Student: The target is SsgA, a sporulation and cell division protein from Actinomycetes, with this sequence: MDVFIKGNDRTRQAGATDGRERAVDNNAVHQNQFVYLSGCETPVLSRLTYAPSAPFTVALAFRVEPGEWVEWEFSRDLLITGLHAPAGIGDVRIRPDLSPSDDDVLVIELESPDGYAAVEINKGDVKAFVDATLTRVPLGYESDRLDIDAVITNLTTARP

The starting design is a 65-residue minibinder: SVLEYLKEKLSKPENPKELKEALEEVVEELKKEYGERWKELVPIIFYLVKKYHGKPALQNVTFPN

Predicted starting complex, target first:
Amino acid sequence: MDVFIKGNDRTRQAGATDGRERAVDNNAVHQNQFVYLSGCETPVLSRLTYAPSAPFTVALAFRVEPGEWVEWEFSRDLLITGLHAPAGIGDVRIRPDLSPSDDDVLVIELESPDGYAAVEINKGDVKAFVDATLTRVPLGYESDRLDIDAVITNLTTARP
Amino acid sequence: SVLEYLKEKLSKPENPKELKEALEEVVEELKKEYGERWKELVPIIFYLVKKYHGKPALQNVTFPN
């Protein structure tokens, strides 16, 4: 059951950690944690990543098979809002689990043409990650870290 | 230029469905032109979506890899 796998081939995600750690970033935040997927009793390794060079964006990756990862990129604001209230109306939706017996869980819902899945992740882990990103780039200062001209120049002069 | 292309495509949507469609089109064109390096433009895509559609629209921008 590969509800988190997008595109034609899940194996294409295996190298996500190498050249994809938010290129040209010296102060990236990387955090690994185990999460639970809907229908699975065994935890799955996940990775949250933030780079100040992409100041609005976070990445969440899951190891779905040995050496095989899938990754989602979405707004940091979605994660911040989702810590306290339901957030998102699209393919990624985040909400706190408000059940009385388990108020330390955040639910991340993922939707794709191939299916739907819910991810349960420790709220404290998400909070720690968010706090680390805010230390790097406070809210309201995201645009100061984005050099649009440099990004475009680097891409258009260093093509394959 | 790629920046003008992005501005044109991302400024036109008037609702979340049109924005999602525009993002899908943009990603496909960028993959065609830049291959795997298209992801270097993701920060600019987020910036433009915020600029044209406001901060809440960022919650609907997702890119599976």

Where do they meet?

Tutor: The binder's first three helices cover a largely hydrophobic surface that includes the target's F56, I148, V151, I152 and L155. Its fourth helix sits by the target's D77 and L78, and its terminal strand pairs with the backbone of the target's E71 and E73. All complexes here are modelled, and the binding outcomes are predicted from them, not measured.

Student: What does the replacement K50→Y do?

Tutor: K50, in the binder's third helix, rests against the target's F56. With tyrosine, the modelled interface improves, and the change is carried forward. Y50 also meets F56, probably offering an aromatic ring a better partner than a flexible, charged lysine. Elsewhere, the binder's Q59 gains hydrogen bonds to the target's D77 and T81.

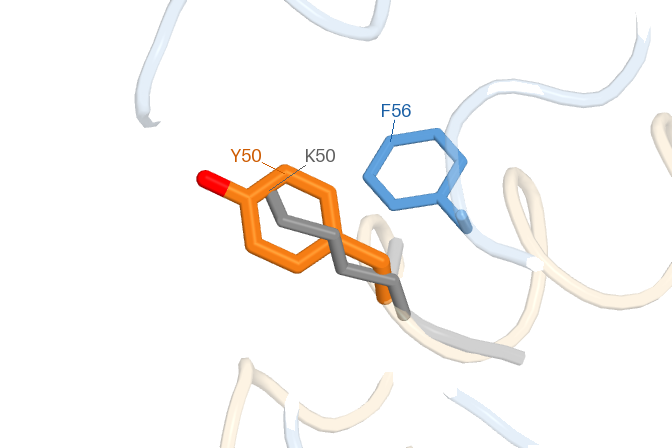
K50→Y beside the target's F56, with the old side chain gray, the new one orange and target residues blue. Here and below, any dashes link polar atoms that lie close in one sampled model; the description keeps to bonds found in a majority of the models.

Student: Each candidate starts from the best design so far and is compared with it, then. What about Y47→F?

Tutor: Y47, on the same helix, touches the target's F56, S143, L146 and I148. The predicted effect is neutral, so tyrosine stays. Phenylalanine loses S143 but keeps the hydrophobic partners, suggesting that the hydroxyl adds little.

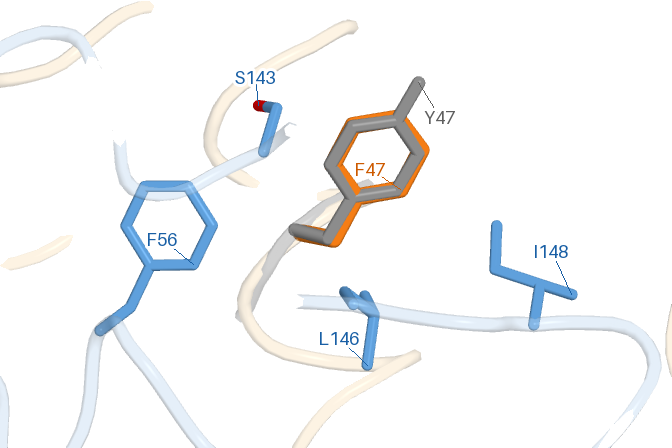
Y47→F among the target's F56, S143, L146 and I148.

Student: And F63→N, in the binder's strand?

Tutor: F63 makes a backbone hydrogen bond with the target's E73. This candidate is a poorer predicted binder and is dropped. Asparagine keeps that bond, adds another to E73 and touches the target's I5, so the contacts don't explain the decline. Its lower preference for strands may matter.

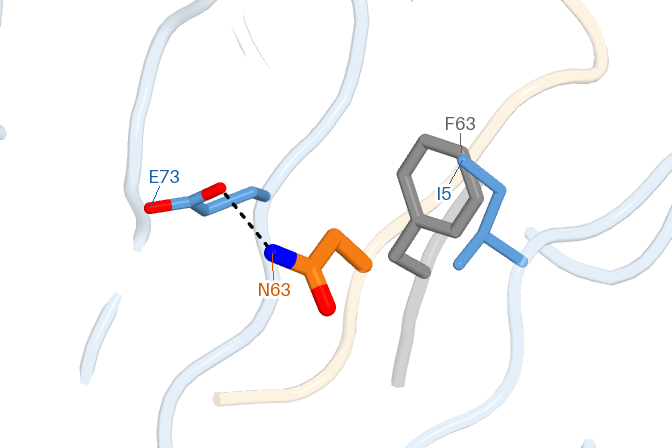
F63→N with the target's I5 and E73.

Student: How does R37→W fare?

Tutor: R37, in the binder's third helix, hydrogen-bonds to the backbone of the target's N154 and lies against L155. The modelled interaction gets weaker, so arginine remains. Tryptophan only grazes L155 and lacks the hydrogen bond, losses that seem to outweigh a new contact between the binder's P16 and the target's I89.

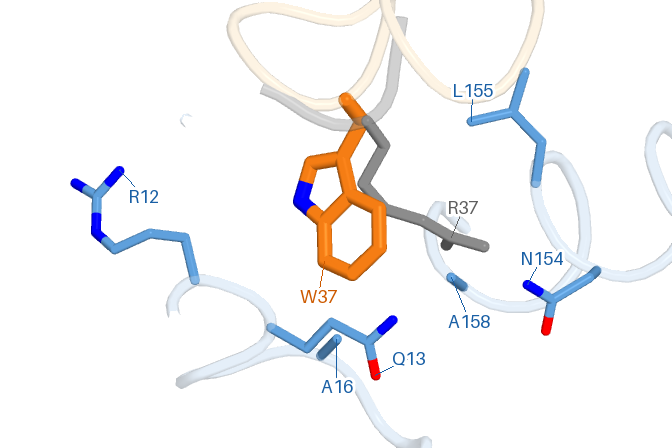
R37→W near target residues including N154, L155 and A158.

Student: What happens with V42→R?

Tutor: V42, also in the third helix, hardly reaches the target's T57 and E73. The replacement is predicted to stabilize the complex, and it joins Y50 in the best design so far. Arginine forms a salt bridge with E73, probably helping because it supplies the length and charge that valine lacks. The gain comes despite the binder's R37 now lying near the target's similarly charged R159.

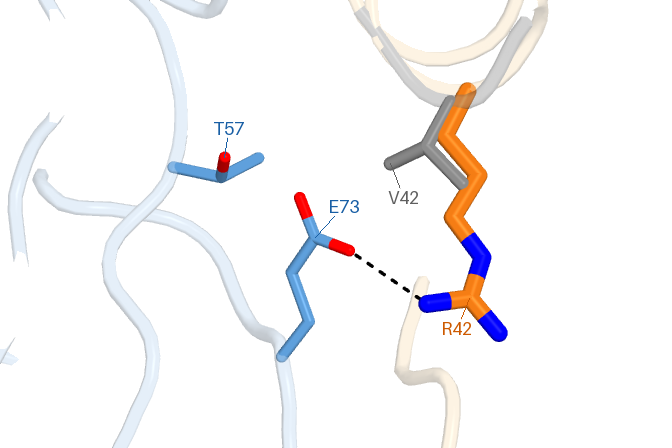
V42→R beside the target's T57 and E73.

Student: And if that arginine changes, R42→H?

Tutor: R42 holds the salt bridge to the target's E73. With histidine, the modelled interface is about as good, and arginine is retained. Histidine lies against E73 and hydrogen-bonds to it, while the binder's R37 is no longer close to the target's R159. A polar partner for E73 may suffice, though these accompanying shifts blur the comparison.

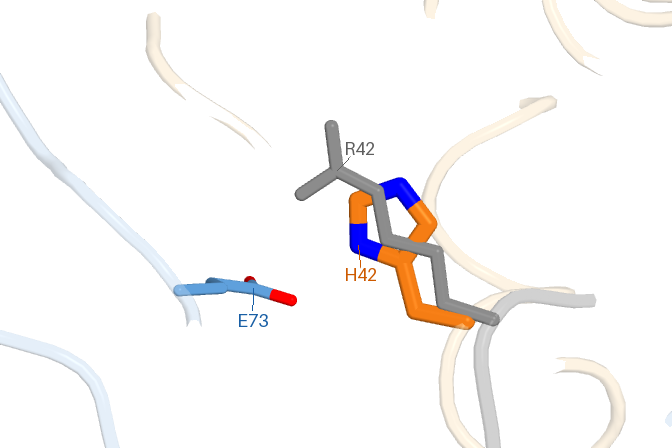
R42→H next to the target's E73.

Student: What does I44→T do?

Tutor: I44 sits midway along the binder's third helix, against the target's I148, V151 and I152. The modelled interface deteriorates sharply, so isoleucine stays. Threonine keeps only I148, the binder shifts position, and its F63 loses the backbone bond to the target's E73. A smaller, polar side chain apparently cannot fill this hydrophobic patch.

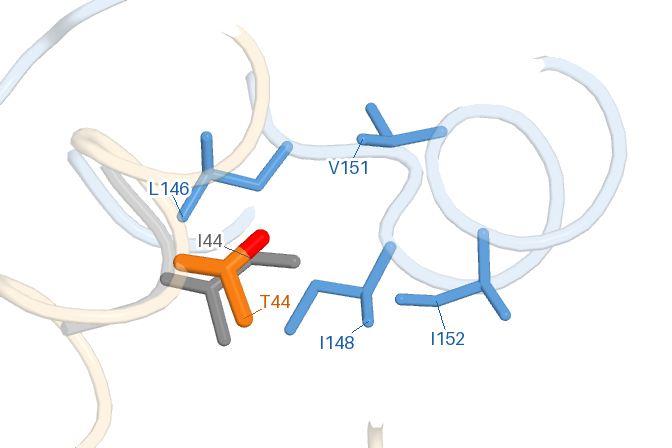
I44→T among the target's L146, I148, V151 and I152.

Student: How about V2→F, in the binder's first helix?

Tutor: V2 leans on the target's I152. The predicted effect is negative, and the candidate is set aside. Phenylalanine finds no lasting contact with the target, perhaps because its ring is too bulky for the space valine occupies.

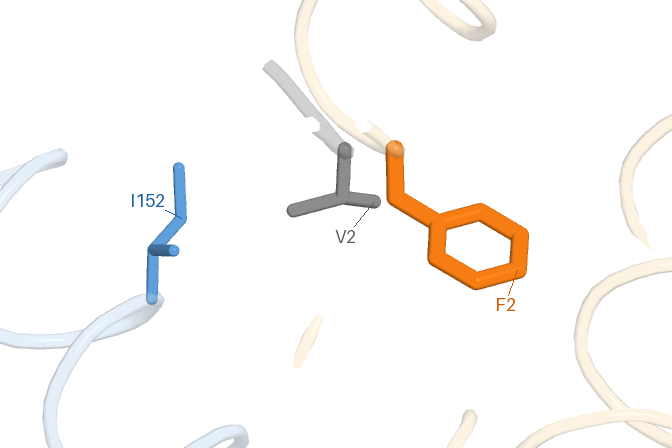
V2→F near the target's I152.

Student: Back at the binder's position 47, what about Y47→I?

Tutor: The tyrosine lies among the target's F56, S143, L146 and I148. This candidate is a far poorer predicted binder and is discarded. It has no reliable placement on the target, so its contacts can't be read. Possibly a short, branched side chain cannot span the surface that the ring covers.

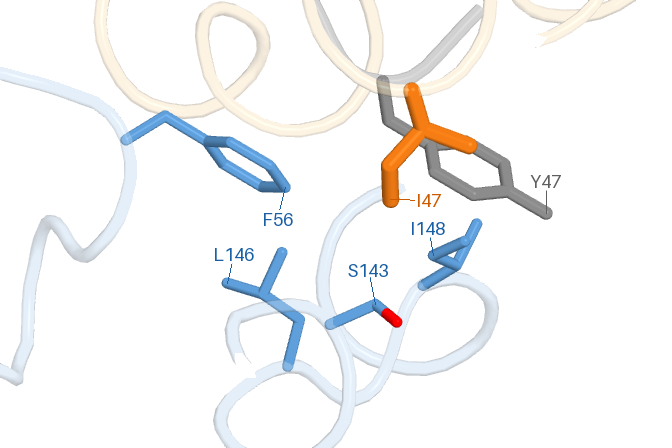
Y47→I with the target's F56, S143, L146 and I148.

Student: And L41→Y?

Tutor: L41, in the binder's third helix, nestles against the target's L155. Tyrosine is predicted to destabilize the complex greatly, so leucine stays. The binder's position again becomes uncertain, leaving no contacts to interpret. One inference is that this spot has no room for a larger ring with a polar tip.

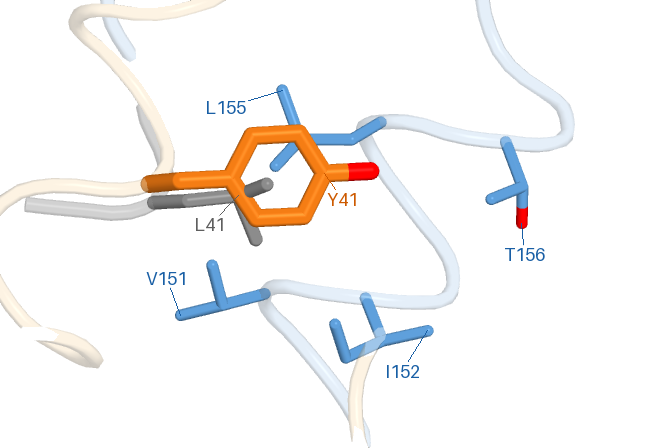
L41→Y near the target's V151, I152, L155 and T156.

Student: What comes of Y47→M?

Tutor: The starting point is again tyrosine against the target's F56, S143, L146 and I148. The modelled interaction gets weaker, and methionine isn't kept. It reaches all of those except S143, while the binder's F46 loses the target's F74. Since phenylalanine gives up S143 without penalty, the missing flat, rigid ring is the likelier cause.

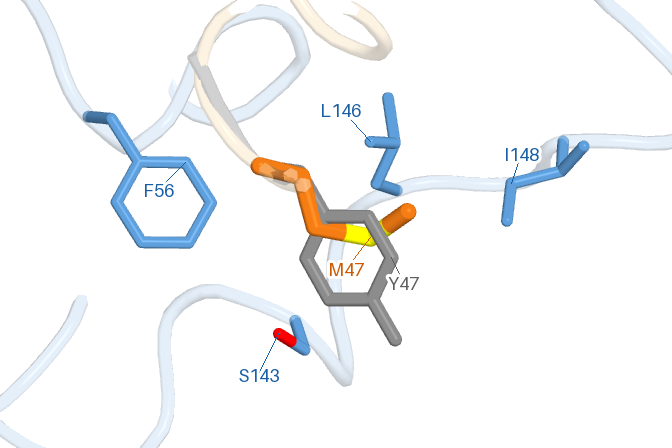
Y47→M among the target's F56, S143, L146 and I148.

Student: How does P43→Q turn out?

Tutor: P43, in the binder's third helix, touches the target's A54. Predicted binding is essentially unchanged, so proline remains. Glutamine also reaches the target's P55 and L146 and hydrogen-bonds to T57 and the F56 backbone. Losses elsewhere may cancel those gains, including the backbone bond between the binder's F63 and the target's E73.

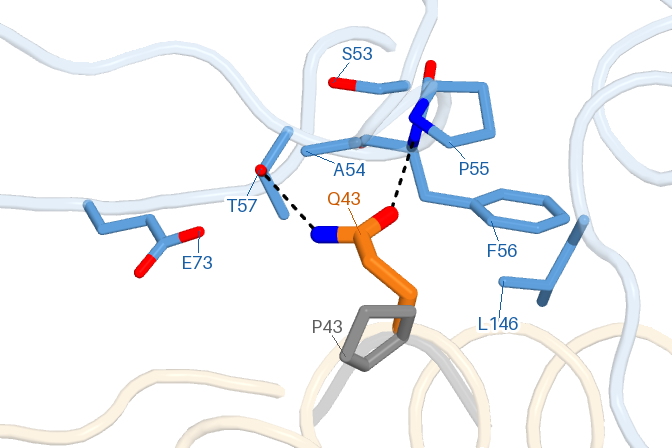
P43→Q with target residues including A54, P55, F56, T57 and L146.

Student: What about N65→H, at the binder's tip?

Tutor: N65 pairs with the backbone of the target's E71, makes a further hydrogen bond to that residue and rests against it. The modelled interaction is about as strong with histidine, which isn't adopted. Only the backbone pairing persists there, suggesting that the asparagine side chain contributes little.

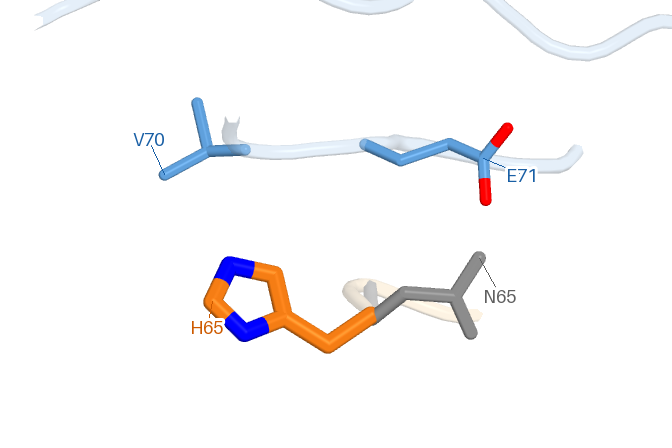
N65→H beside the target's V70 and E71.

Student: And R37→V?

Tutor: The binder's R37 bonds to the backbone of the target's N154 and touches L155, but sits near the positive R159. The modelled interface deteriorates, so arginine stays. Valine keeps L155 and removes the like-charge pairing, yet cannot make the hydrogen bond. Tryptophan lacks it too, which points to that bond as arginine's contribution.

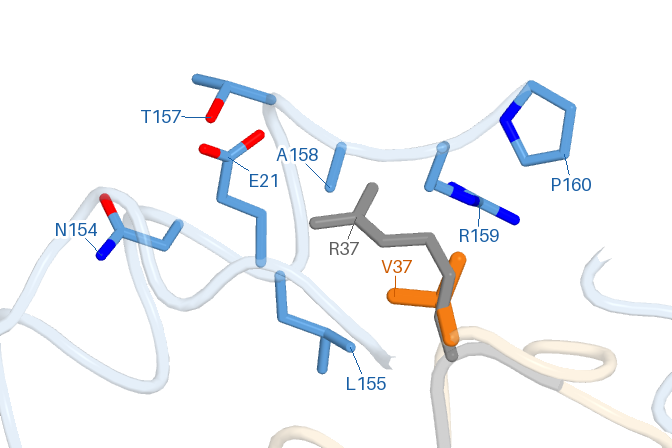
R37→V near target residues including N154, L155 and R159.

Student: What does P64→K do?

Tutor: P64, in the binder's strand, lies against the target's W72. This candidate is a far better predicted binder and becomes the best design so far. Lysine keeps W72, touches and hydrogen-bonds to the target's S112, and forms a salt bridge with D114. Its hydrocarbon stem probably suits the ring while its charged tip reaches the polar loop. Removing proline may also ease the strand's geometry.

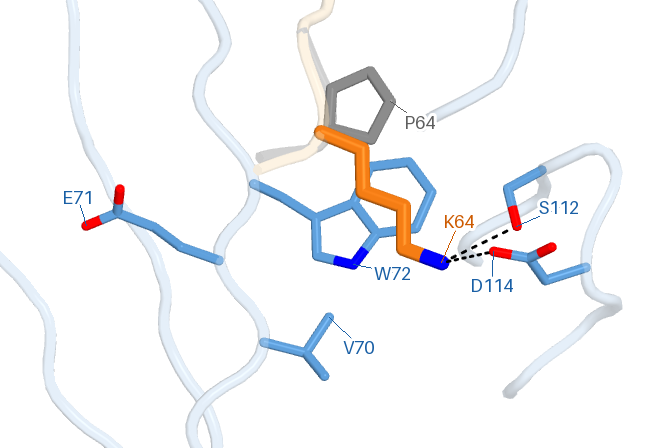
P64→K with target residues including W72, S112 and D114.

Student: How about T62→R?

Tutor: T62, in the loop before the binder's strand, touches the target's V92. The predicted effect is strongly negative, and threonine is retained. Arginine adds contacts with the target's W72 and F74, a salt bridge to D91 and a hydrogen bond to the E111 backbone, none of which explains the result. Its bulk may disturb the fit nearby, since the binder's R42 and F46 lose packing against the target's E73 and S75, respectively.

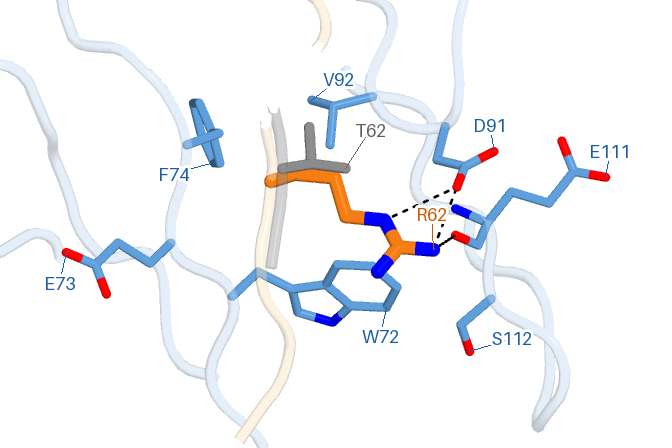
T62→R among target residues including W72, F74, D91, V92 and E111.

Student: And Q59→H?

Tutor: Q59, in the binder's fourth helix, hydrogen-bonds to the target's D77 and T81 and lies against D77 and L78. The modelled interface holds about steady, so glutamine stays. Histidine keeps the D77 bond and the packing, and touches T81 without bonding to it, apparently filling much the same role.

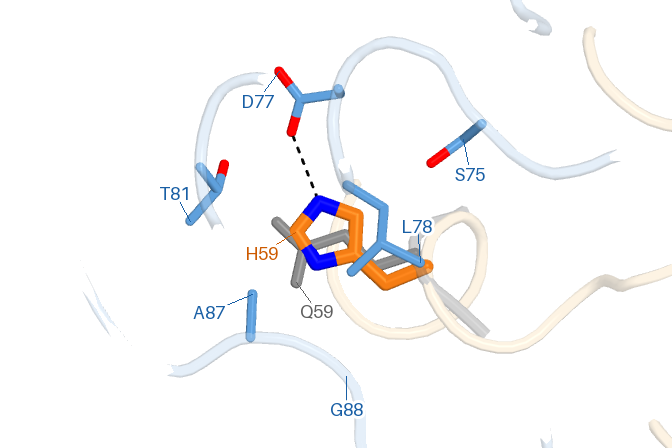
Q59→H beside target residues including D77, L78 and T81.

Student: Which design is best overall?

Tutor: The one carrying V42→R/K50→Y/P64→K, a far better predicted binder than the start, with a confidently modelled interface: SVLEYLKEKLSKPENPKELKEALEEVVEELKKEYGERWKELRPIIFYLVYKYHGKPALQNVTFKN

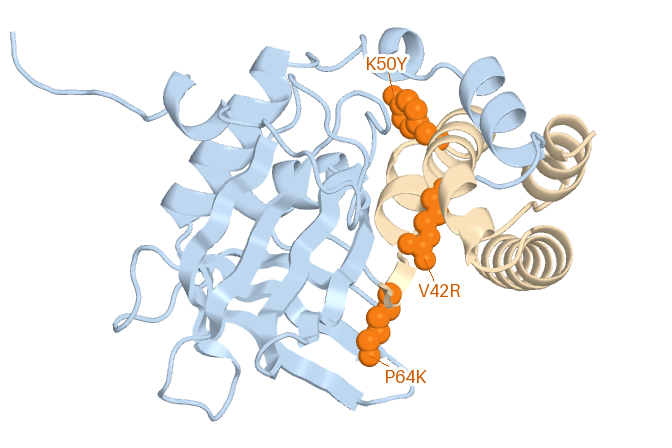
The whole final complex, with the target pale blue, the binder pale orange and the side chains that differ from the start as orange spheres.

Student: So what does this target want from a binder?

Tutor: The predictions favor a closely fitted hydrophobic core. The binder's V2, L41 and I44 supply aliphatic side chains to the target helix bearing I148, V151, I152 and L155. Around the target's F56, aromatic rings are preferred: tyrosine or phenylalanine at binder position 47, and tyrosine at 50.

Beyond that core, they favor strand pairing with the target's E71 and E73, plus polar side chains that reach particular partners. That means lysine at binder position 64 for the target's S112 and D114, arginine or histidine at 42 for its E73, arginine at 37 for its N154 backbone, and glutamine or histidine at 59 for its D77. Binder positions 43 and 65 tolerate the replacements tried.

In the binder, the predictions disfavor large rings at 2 and 41, a small polar residue at 44, losing the ring at 47 or 63, giving up the hydrogen bond at 37, and arginine at 62. Extra contacts alone do not ensure a better predicted binder, especially when existing ones are lost in exchange.